User: How does this antibody Fv sit on its target, the dye resistance protein from Comamonas?

Starting design: VH: QVQLQESGPGLVKPSQTLSLTCSFSGFSLSTSGERVGWIRQPSGKGLEWLAHINSKDKKYYNPSLKSRLTISKDTSKNQVSLKITSVTAADTAVYFCAHQDRDSTGFNYWGQGTLVTVSS VL: DIQMTQSTSSLSASVGDRVTITCRASQSVDDDLNWYQQKPGKAVKLLIYYADFLASGVPSRFSGSGSGTDYTLTISSLQQEDFATYFCQQVDSSPLTFGQGTKLEIK

Target: MHTSSASHSQASAAQAFFSCARSAFSLNPQGFKFADWELRLRSRSLISAAGHEVGLTKSEFALLLALLKRPRQIMSREQIMDLTQAEDDVFDRAIDVQMLRLRRKVEASSRAPMLLKTKRGAGYFLDADVQVLR

Folding the sequences together gives this model.
Amino acid sequence: MHTSSASHSQASAAQAFFSCARSAFSLNPQGFKFADWELRLRSRSLISAAGHEVGLTKSEFALLLALLKRPRQIMSREQIMDLTQAEDDVFDRAIDVQMLRLRRKVEASSRAPMLLKTKRGAGYFLDADVQVLR
Amino acid sequence: QVQLQESGPGLVKPSQTLSLTCSFSGFSLSTSGERVGWIRQPSGKGLEWLAHINSKDKKYYNPSLKSRLTISKDTSKNQVSLKITSVTAADTAVYFCAHQDRDSTGFNYWGQGTLVTVSS
Amino acid sequence: DIQMTQSTSSLSASVGDRVTITCRASQSVDDDLNWYQQKPGKAVKLLIYYADFLASGVPSRFSGSGSGTDYTLTISSLQQEDFATYFCQQVDSSPLTFGQGTKLEIK
Repeated sequence: MHTSSASHSQASAAQAFFSCARSAFSLNPQGFKFADWELRLRSRSLISAAGHEVGLTKSEFALLLALLKRPRQIMSREQIMDLTQAEDDVFDRAIDVQMLRLRRKVEASSRAPMLLKTKRGAGYFLDADVQVLR
Repeated sequence: QVQLQESGPGLVKPSQTLSLTCSFSGFSLSTSGERVGWIRQPSGKGLEWLAHINSKDKKYYNPSLKSRLTISKDTSKNQVSLKITSVTAADTAVYFCAHQDRDSTGFNYWGQGTLVTVSS
Repeated sequence: DIQMTQSTSSLSASVGDRVTITCRASQSVDDDLNWYQQKPGKAVKLLIYYADFLASGVPSRFSGSGSGTDYTLTISSLQQEDFATYFCQQVDSSPLTFGQGTKLEIK
């Protein structure tokens, strides 16, 4: 059999399987780093530079993830709803309320945001560089 | 001022179709993010959500009742209607319509309710 | 279905008291939790939405708190007009479900 995969040459079938699975898993994003924060996708949580963990609701996680995928890009309320609305949601999301709650968790002052900014009349954007963690 | 008013038949015989109309003012279902829903309360019991409809004509139904429910809107008349087919005594309740705006996760304004009795 | 349990069906209190009403969900509802007030002969009134946001026109003596499965409505100084039945509601998943209510009565 011409299995040209180098990942299984010396390992038992179980070890080869786990080695291959780890390689595929390491190619998927595990999180995002922005400013002094790290978003972990598996746990839906933020880790500060000091190591404190802050949990996110489903709505907050979806909102932050949408912004992290398009750093410094202004997105309208409607664009955000389209990117964050799940098929099983029972209501449209209240984007302004979700943004306020997210700012309370991320910003030093939710009334003077430095990362999660508003462009009046246009929408919201993340004002930070983003590093994908693999 | 947001106001809603339910109208309905009062008395319906078993197996018939119950038709309810919600007439409202102070908002329009042509406006993105506005929603109208129906909730009922049997005598001495809790509140049960039935259905709601948004400005894009997307309809949400309580799964346990979905086969019997139809919600629709007439935006030009500021009305939302609910039909419940094949009614039984279990459908006897006060029926409320309620409004939810785009900034709220709750029903901001409710009508006063209309009693519907299912009796032979 | 997510069941919403208000452990106290009736609560007696006096004007001026601080009152708390609790609501427990059978699974996390991610702060998609509302509070309503119902009085006989009156339209139902939204008090709190998204767990802790005060609805328009609601007095500041009302507040909401909690997360996950456990939520609380607080009235910091009870007024005569606050005697009513209070319901929680989750809007996290279909069907939308309400607690059975807590009747707040004068002591």

Advisor: With each chain numbered sequentially, heavy-chain H52, Y60, Q100 and F107 and light-chain V91 and L96 gather around V90 and F91 in a target loop. Light-chain Y50 and F53 lie against the target helix bearing V97 and R101, while light-chain aspartates pair with target K58, R101 and R104. All structures and outcomes here are computed predictions, untested by experiment. Each mutant is compared with the template, the best design so far.

User: What does heavy-chain R to S at position 102 do?

Advisor: R102 sits near target R77, another positive charge. The mutant ranks lower, and no reliable binding pose emerges. The starting contacts don't explain the loss.

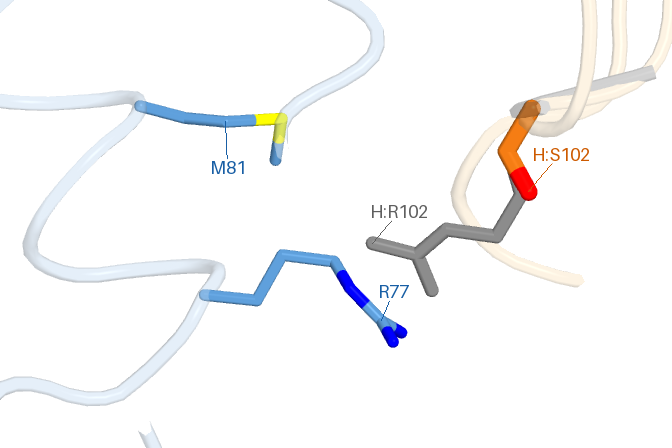
Heavy-chain R to S at position 102 is overlaid on the earlier pose near target R77 and M81, with the old side chain gray, the new orange and the target blue. In every panel, a dashed line is a polar contact in that particular model; the text counts only contacts that most of the models share.

User: And light-chain D to W at position 31?

Advisor: D31 forms a salt bridge with target R101, close to target E60. The mutation is computed to be unfavorable, with the pose uncertain. Losing the charge pair is a plausible cause.

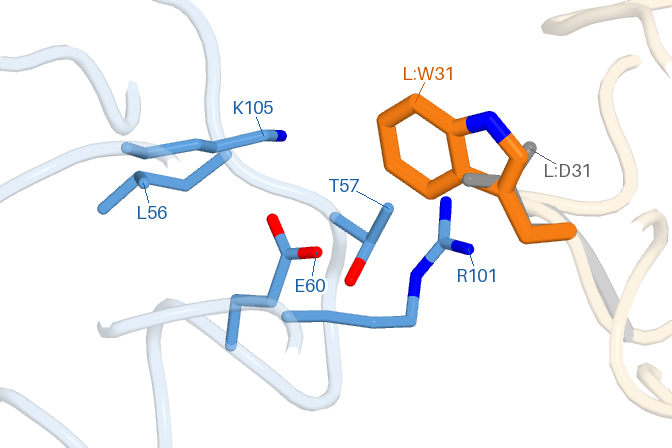
Light-chain D to W at position 31 is overlaid on the earlier pose near target T57, E60 and R101.

User: Heavy-chain R to F at position 35?

Advisor: R35 hydrogen bonds to the backbone of target D92. This mutant ranks higher and becomes the template. F35 rests against target F91 and D92, and light-chain Y50 gains a hydrogen bond to target Q98. A ring may suit this partly hydrophobic loop better.

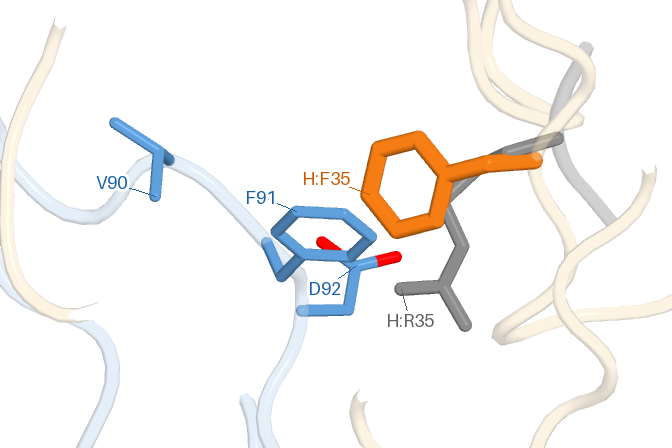
Heavy-chain R to F at position 35 appears with target V90, F91 and D92.

User: What about heavy-chain Q to R at position 100 with light-chain V to M at position 91?

Advisor: Both original residues contact target F91. The pair is expected to enhance affinity and is kept. R100 hydrogen bonds to the target D92 backbone, while M91 only grazes target F91. Heavy-chain Y60 and T105 now reach target F91 and V97 respectively, though heavy-chain F35 leaves target D92. The new bond may help, but neither mutation is isolated.

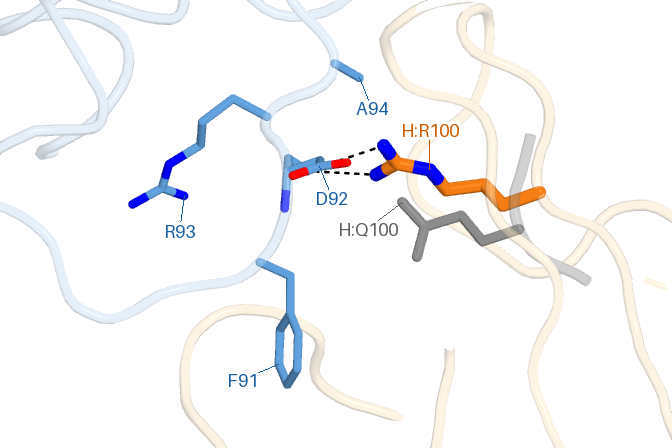
Heavy-chain Q to R at position 100 is shown beside target F91 through A94.

User: Heavy-chain T to S at position 105?

Advisor: T105 leans on target V97. The change is computed to be favorable and carries forward. S105 only brushes target A94 and V97, so added contact doesn't explain the gain.

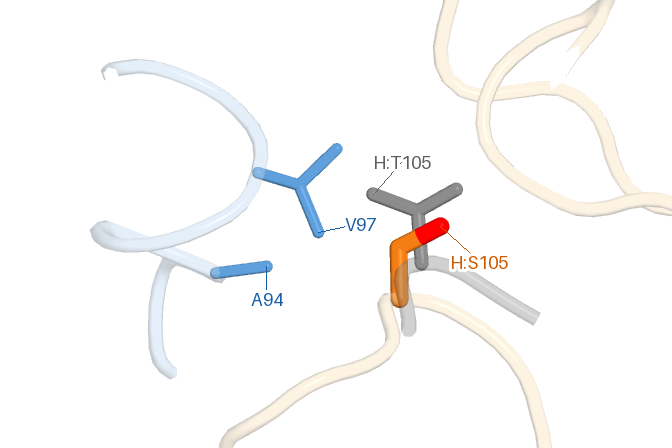
Heavy-chain T to S at position 105 appears with target A94 and V97.

User: Heavy-chain D to Y at position 103, plus light-chain D to I at position 52?

Advisor: D103 lies near the like-charged target D96, and D52 pairs with target R104. This mutant ranks lower. Y103 contacts target D96, while I52 hardly reaches target R101 and R104. The lost salt bridge may outweigh any relief of repulsion.

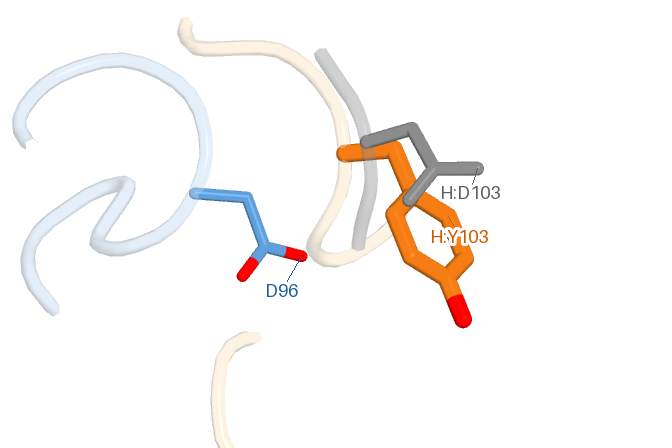
Heavy-chain D to Y at position 103 is drawn with target D96.

User: How about heavy-chain R to H at position 100 with light-chain S to K at position 93?

Advisor: R100 bonds to the target D92 backbone, and S93 skims target F91. Together the mutations are expected to reduce affinity. H100 contacts target F91 instead, heavy-chain N54 also loses its bond to target D92, and K93 approaches target K58. Lost bonds or charge repulsion could be responsible.

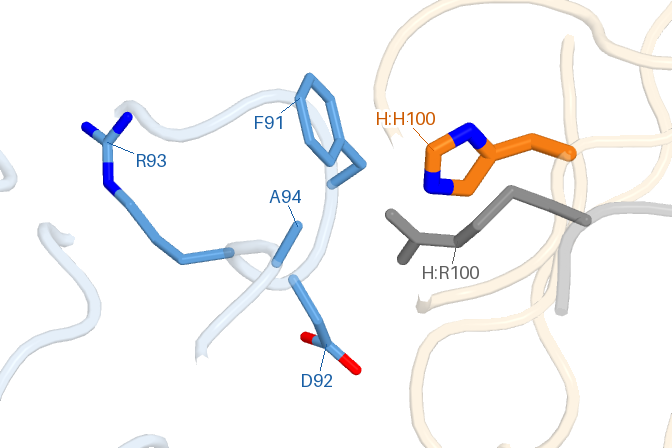
Heavy-chain R to H at position 100 appears beside target F91 through A94.

User: Heavy-chain S to G at position 105 and light-chain D to E at position 30?

Advisor: S105 brushes target A94 and V97, while D30 contacts target T57 and K58 and bonds to the backbone of target K58 and S59. The ranking is about level, so the template stays. G105 remains marginal. E30 keeps the target K58 contacts and trades the others for a salt bridge to target R44, perhaps an even exchange.

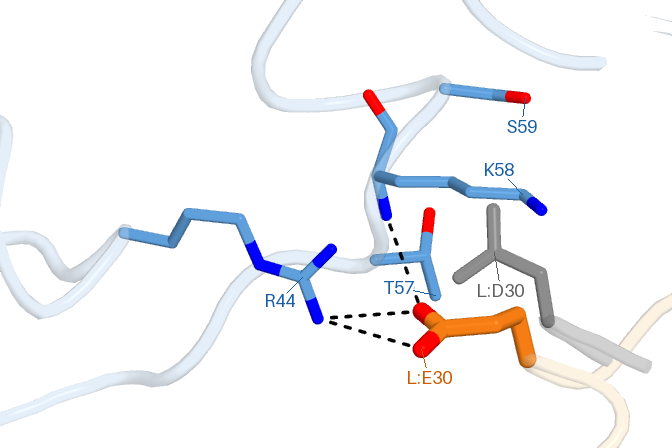
Light-chain D to E at position 30 is shown with target R44, T57, K58 and S59.

User: Light-chain Y to W at position 49 with light-chain P to A at position 95?

Advisor: Framework residue Y49 touches target V97, and P95 has no consistent contact. The mutant ranks far lower, without a dependable pose. Crowding by tryptophan or a loop loosened without proline might explain it.

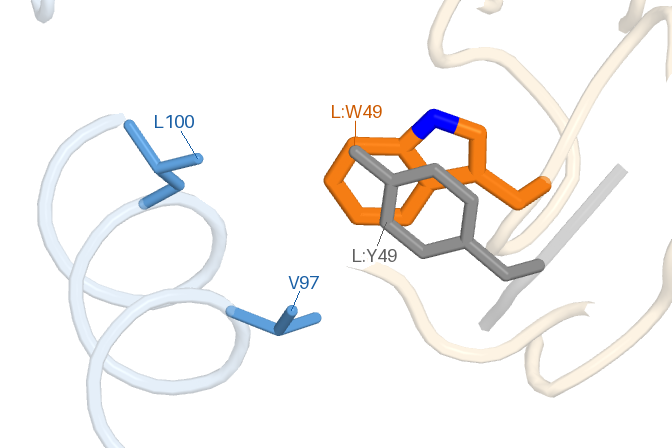
Light-chain Y to W at position 49 appears with target V97 and L100.

User: What does heavy-chain R to S at position 102 do on the current template?

Advisor: Here R102 lies against target R77 and forms a salt bridge with target D96. Predicted affinity is essentially unchanged, and the template stands. S102 scarcely meets target D96, suggesting that bridge is dispensable. The same mutation ranks lower on the starting design, so context matters.

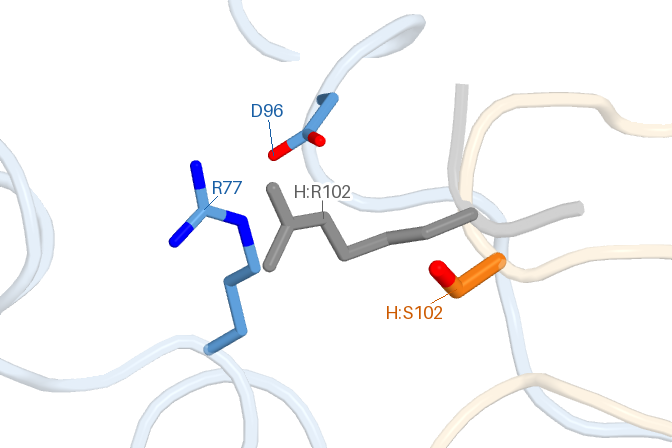
Heavy-chain R to S at position 102 is drawn with target R77 and D96.

User: Light-chain M to I at position 91?

Advisor: M91 grazes target F91. The swap is computed to be unfavorable. I91 and heavy-chain F35 and R100 gain contact with that ring, but heavy-chain W49 loses it, and heavy-chain N54 and Y60 lose hydrogen bonds to target D92. The branched side chain may shift the target loop away from these partners.

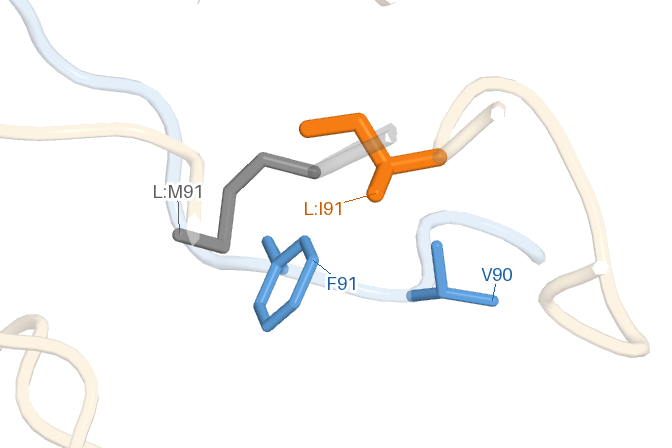
Light-chain M to I at position 91 appears with target V90 and F91.

User: And light-chain D to L at position 31?

Advisor: D31 still pairs with target R101. Leucine is expected to reduce affinity. It touches target T57 and R101 but cannot form the salt bridge. As with tryptophan, bulk seems a poor substitute for charge.

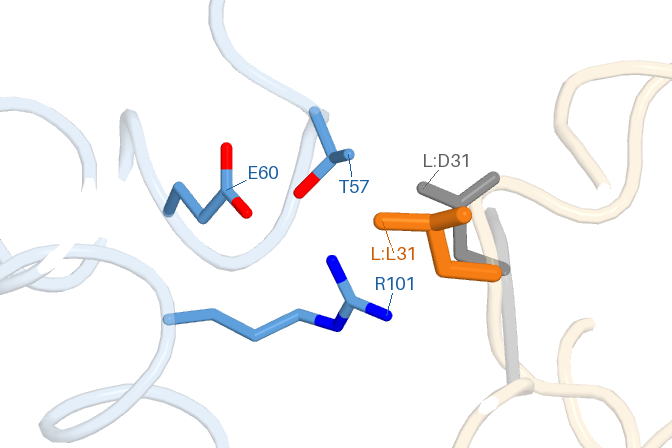
Light-chain D to L at position 31 is shown with target T57, E60 and R101.

User: Heavy-chain Y to H at position 60 with heavy-chain S to T at position 104?

Advisor: Y60 contacts target F91 and bonds to target D92, while S104 skims target A94 and V97. The mutant ranks higher and becomes the template. H60 rests on target V90 and hydrogen bonds to its backbone, and T104 stays peripheral. That points to histidine, though the two effects aren't separated.

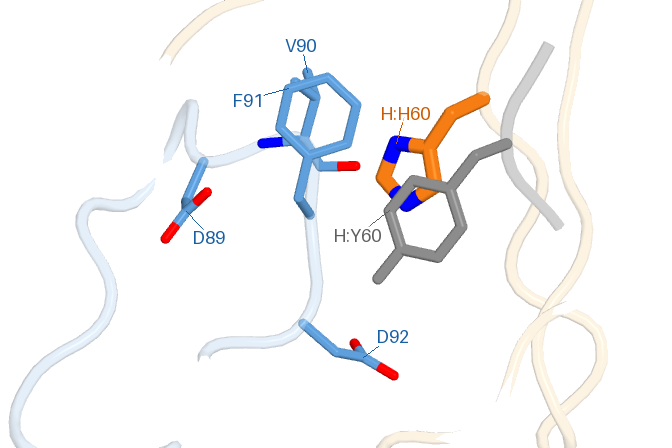
Heavy-chain Y to H at position 60 appears beside target D89 through D92.

User: Light-chain F to L at position 53?

Advisor: F53 spans target V97, L100, R101 and R104. This mutation is computed to be unfavorable. L53 reaches only target L100 and R101, and light-chain Y50 loses its bond to target Q98. The broad ring probably covers the helix better.

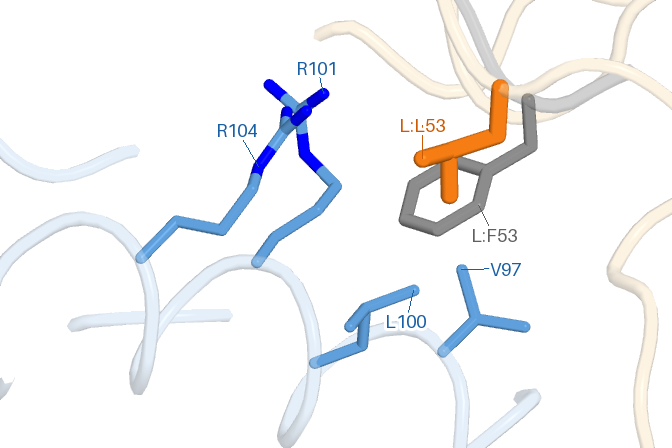
Light-chain F to L at position 53 is drawn with target V97, L100, R101 and R104.

User: What about light-chain D to Q at position 52?

Advisor: D52 forms a salt bridge with target R104. Glutamine is expected to reduce affinity sharply, and the pose becomes uncertain. A neutral amide apparently cannot replace the acid on this basic patch.

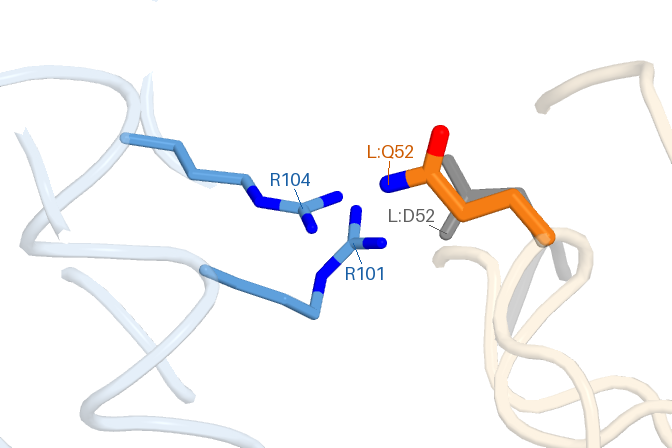
Light-chain D to Q at position 52 appears with target R101 and R104.

User: Heavy-chain R to G at position 102?

Advisor: R102 lies against target R77. The mutant ranks far lower. G102 hardly reaches that arginine, light-chain D30 loses its bonds to target S59, and light-chain D31 leaves target T57. Since serine is tolerated on one template, glycine's flexibility may matter more than the missing charge.

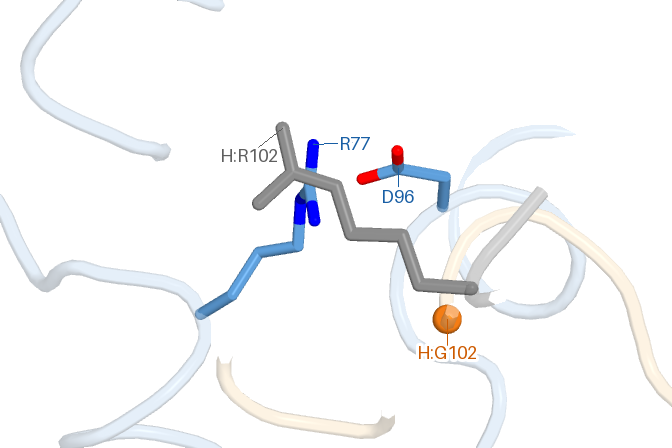
Heavy-chain R to G at position 102 is shown with target R77 and D96.

User: Heavy-chain K to Y at position 56 with light-chain D to W at position 52?

Advisor: K56 pairs with target E78, and D52 with target R104. The combination is computed to be strongly unfavorable and yields no trustworthy pose. Both salt bridges are forfeited, though the glutamine mutant suggests that losing light-chain D52 could suffice.

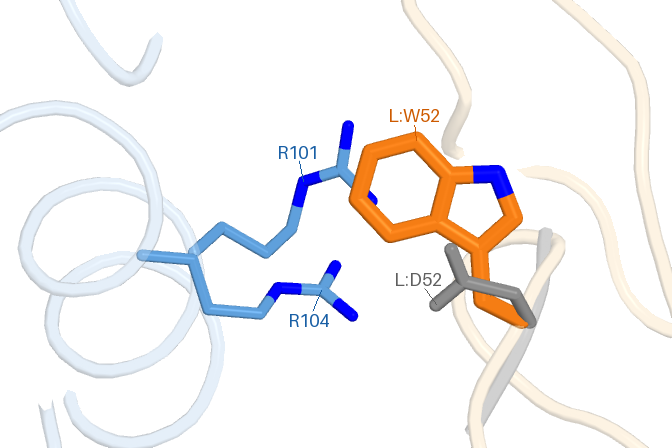
Light-chain D to W at position 52 is overlaid on the earlier pose near target R101 and R104.

User: Which design is best overall?

Advisor: The one carrying heavy-chain F35, H60, R100, T104 and S105 with light-chain M91. It ranks far higher than the start, and its interface is confidently predicted.

Final design: VH: QVQLQESGPGLVKPSQTLSLTCSFSGFSLSTSGEFVGWIRQPSGKGLEWLAHINSKDKKHYNPSLKSRLTISKDTSKNQVSLKITSVTAADTAVYFCAHRDRDTSGFNYWGQGTLVTVSS VL: DIQMTQSTSSLSASVGDRVTITCRASQSVDDDLNWYQQKPGKAVKLLIYYADFLASGVPSRFSGSGSGTDYTLTISSLQQEDFATYFCQQMDSSPLTFGQGTKLEIK

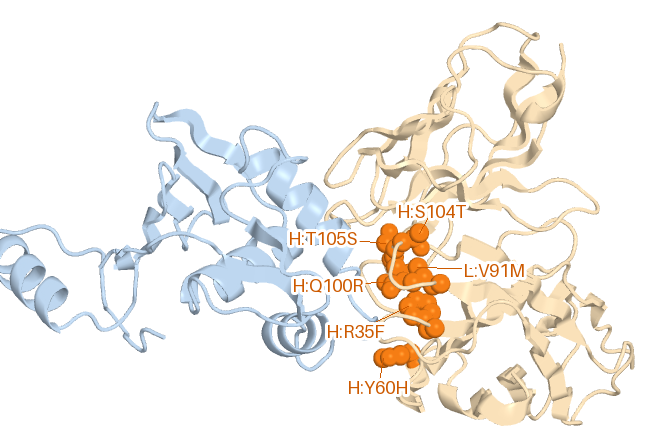
The final complex shows the target in pale blue and the binder in pale orange, with mutated side chains as orange spheres.

User: So what does this target want from a binder?

Advisor: On the target's basic helix, the predictions favor acids at light-chain 31 and 52, facing target R101 and R104, with aromatic light-chain Y49, Y50 and F53 covering the surface around target V97. Light-chain 30 accepts either acid beside target K58.

At the target loop, they favor heavy-chain W49 and H52 and light-chain L96 enclosing target F91, with hydrogen bonds from heavy-chain H60 to target V90 and from heavy-chain N54 and R100 to target D92. They also prefer phenylalanine to arginine at heavy-chain 35, methionine to isoleucine at light-chain 91, and a small residue at heavy-chain 105.

They argue against neutralizing light-chain 31 or 52, shrinking light-chain F53, or placing glycine at heavy-chain 102. Lysine at light-chain 93, tryptophan at light-chain 49, and losing light-chain P95 or heavy-chain K56 are also suspect, though each appears only alongside another mutation.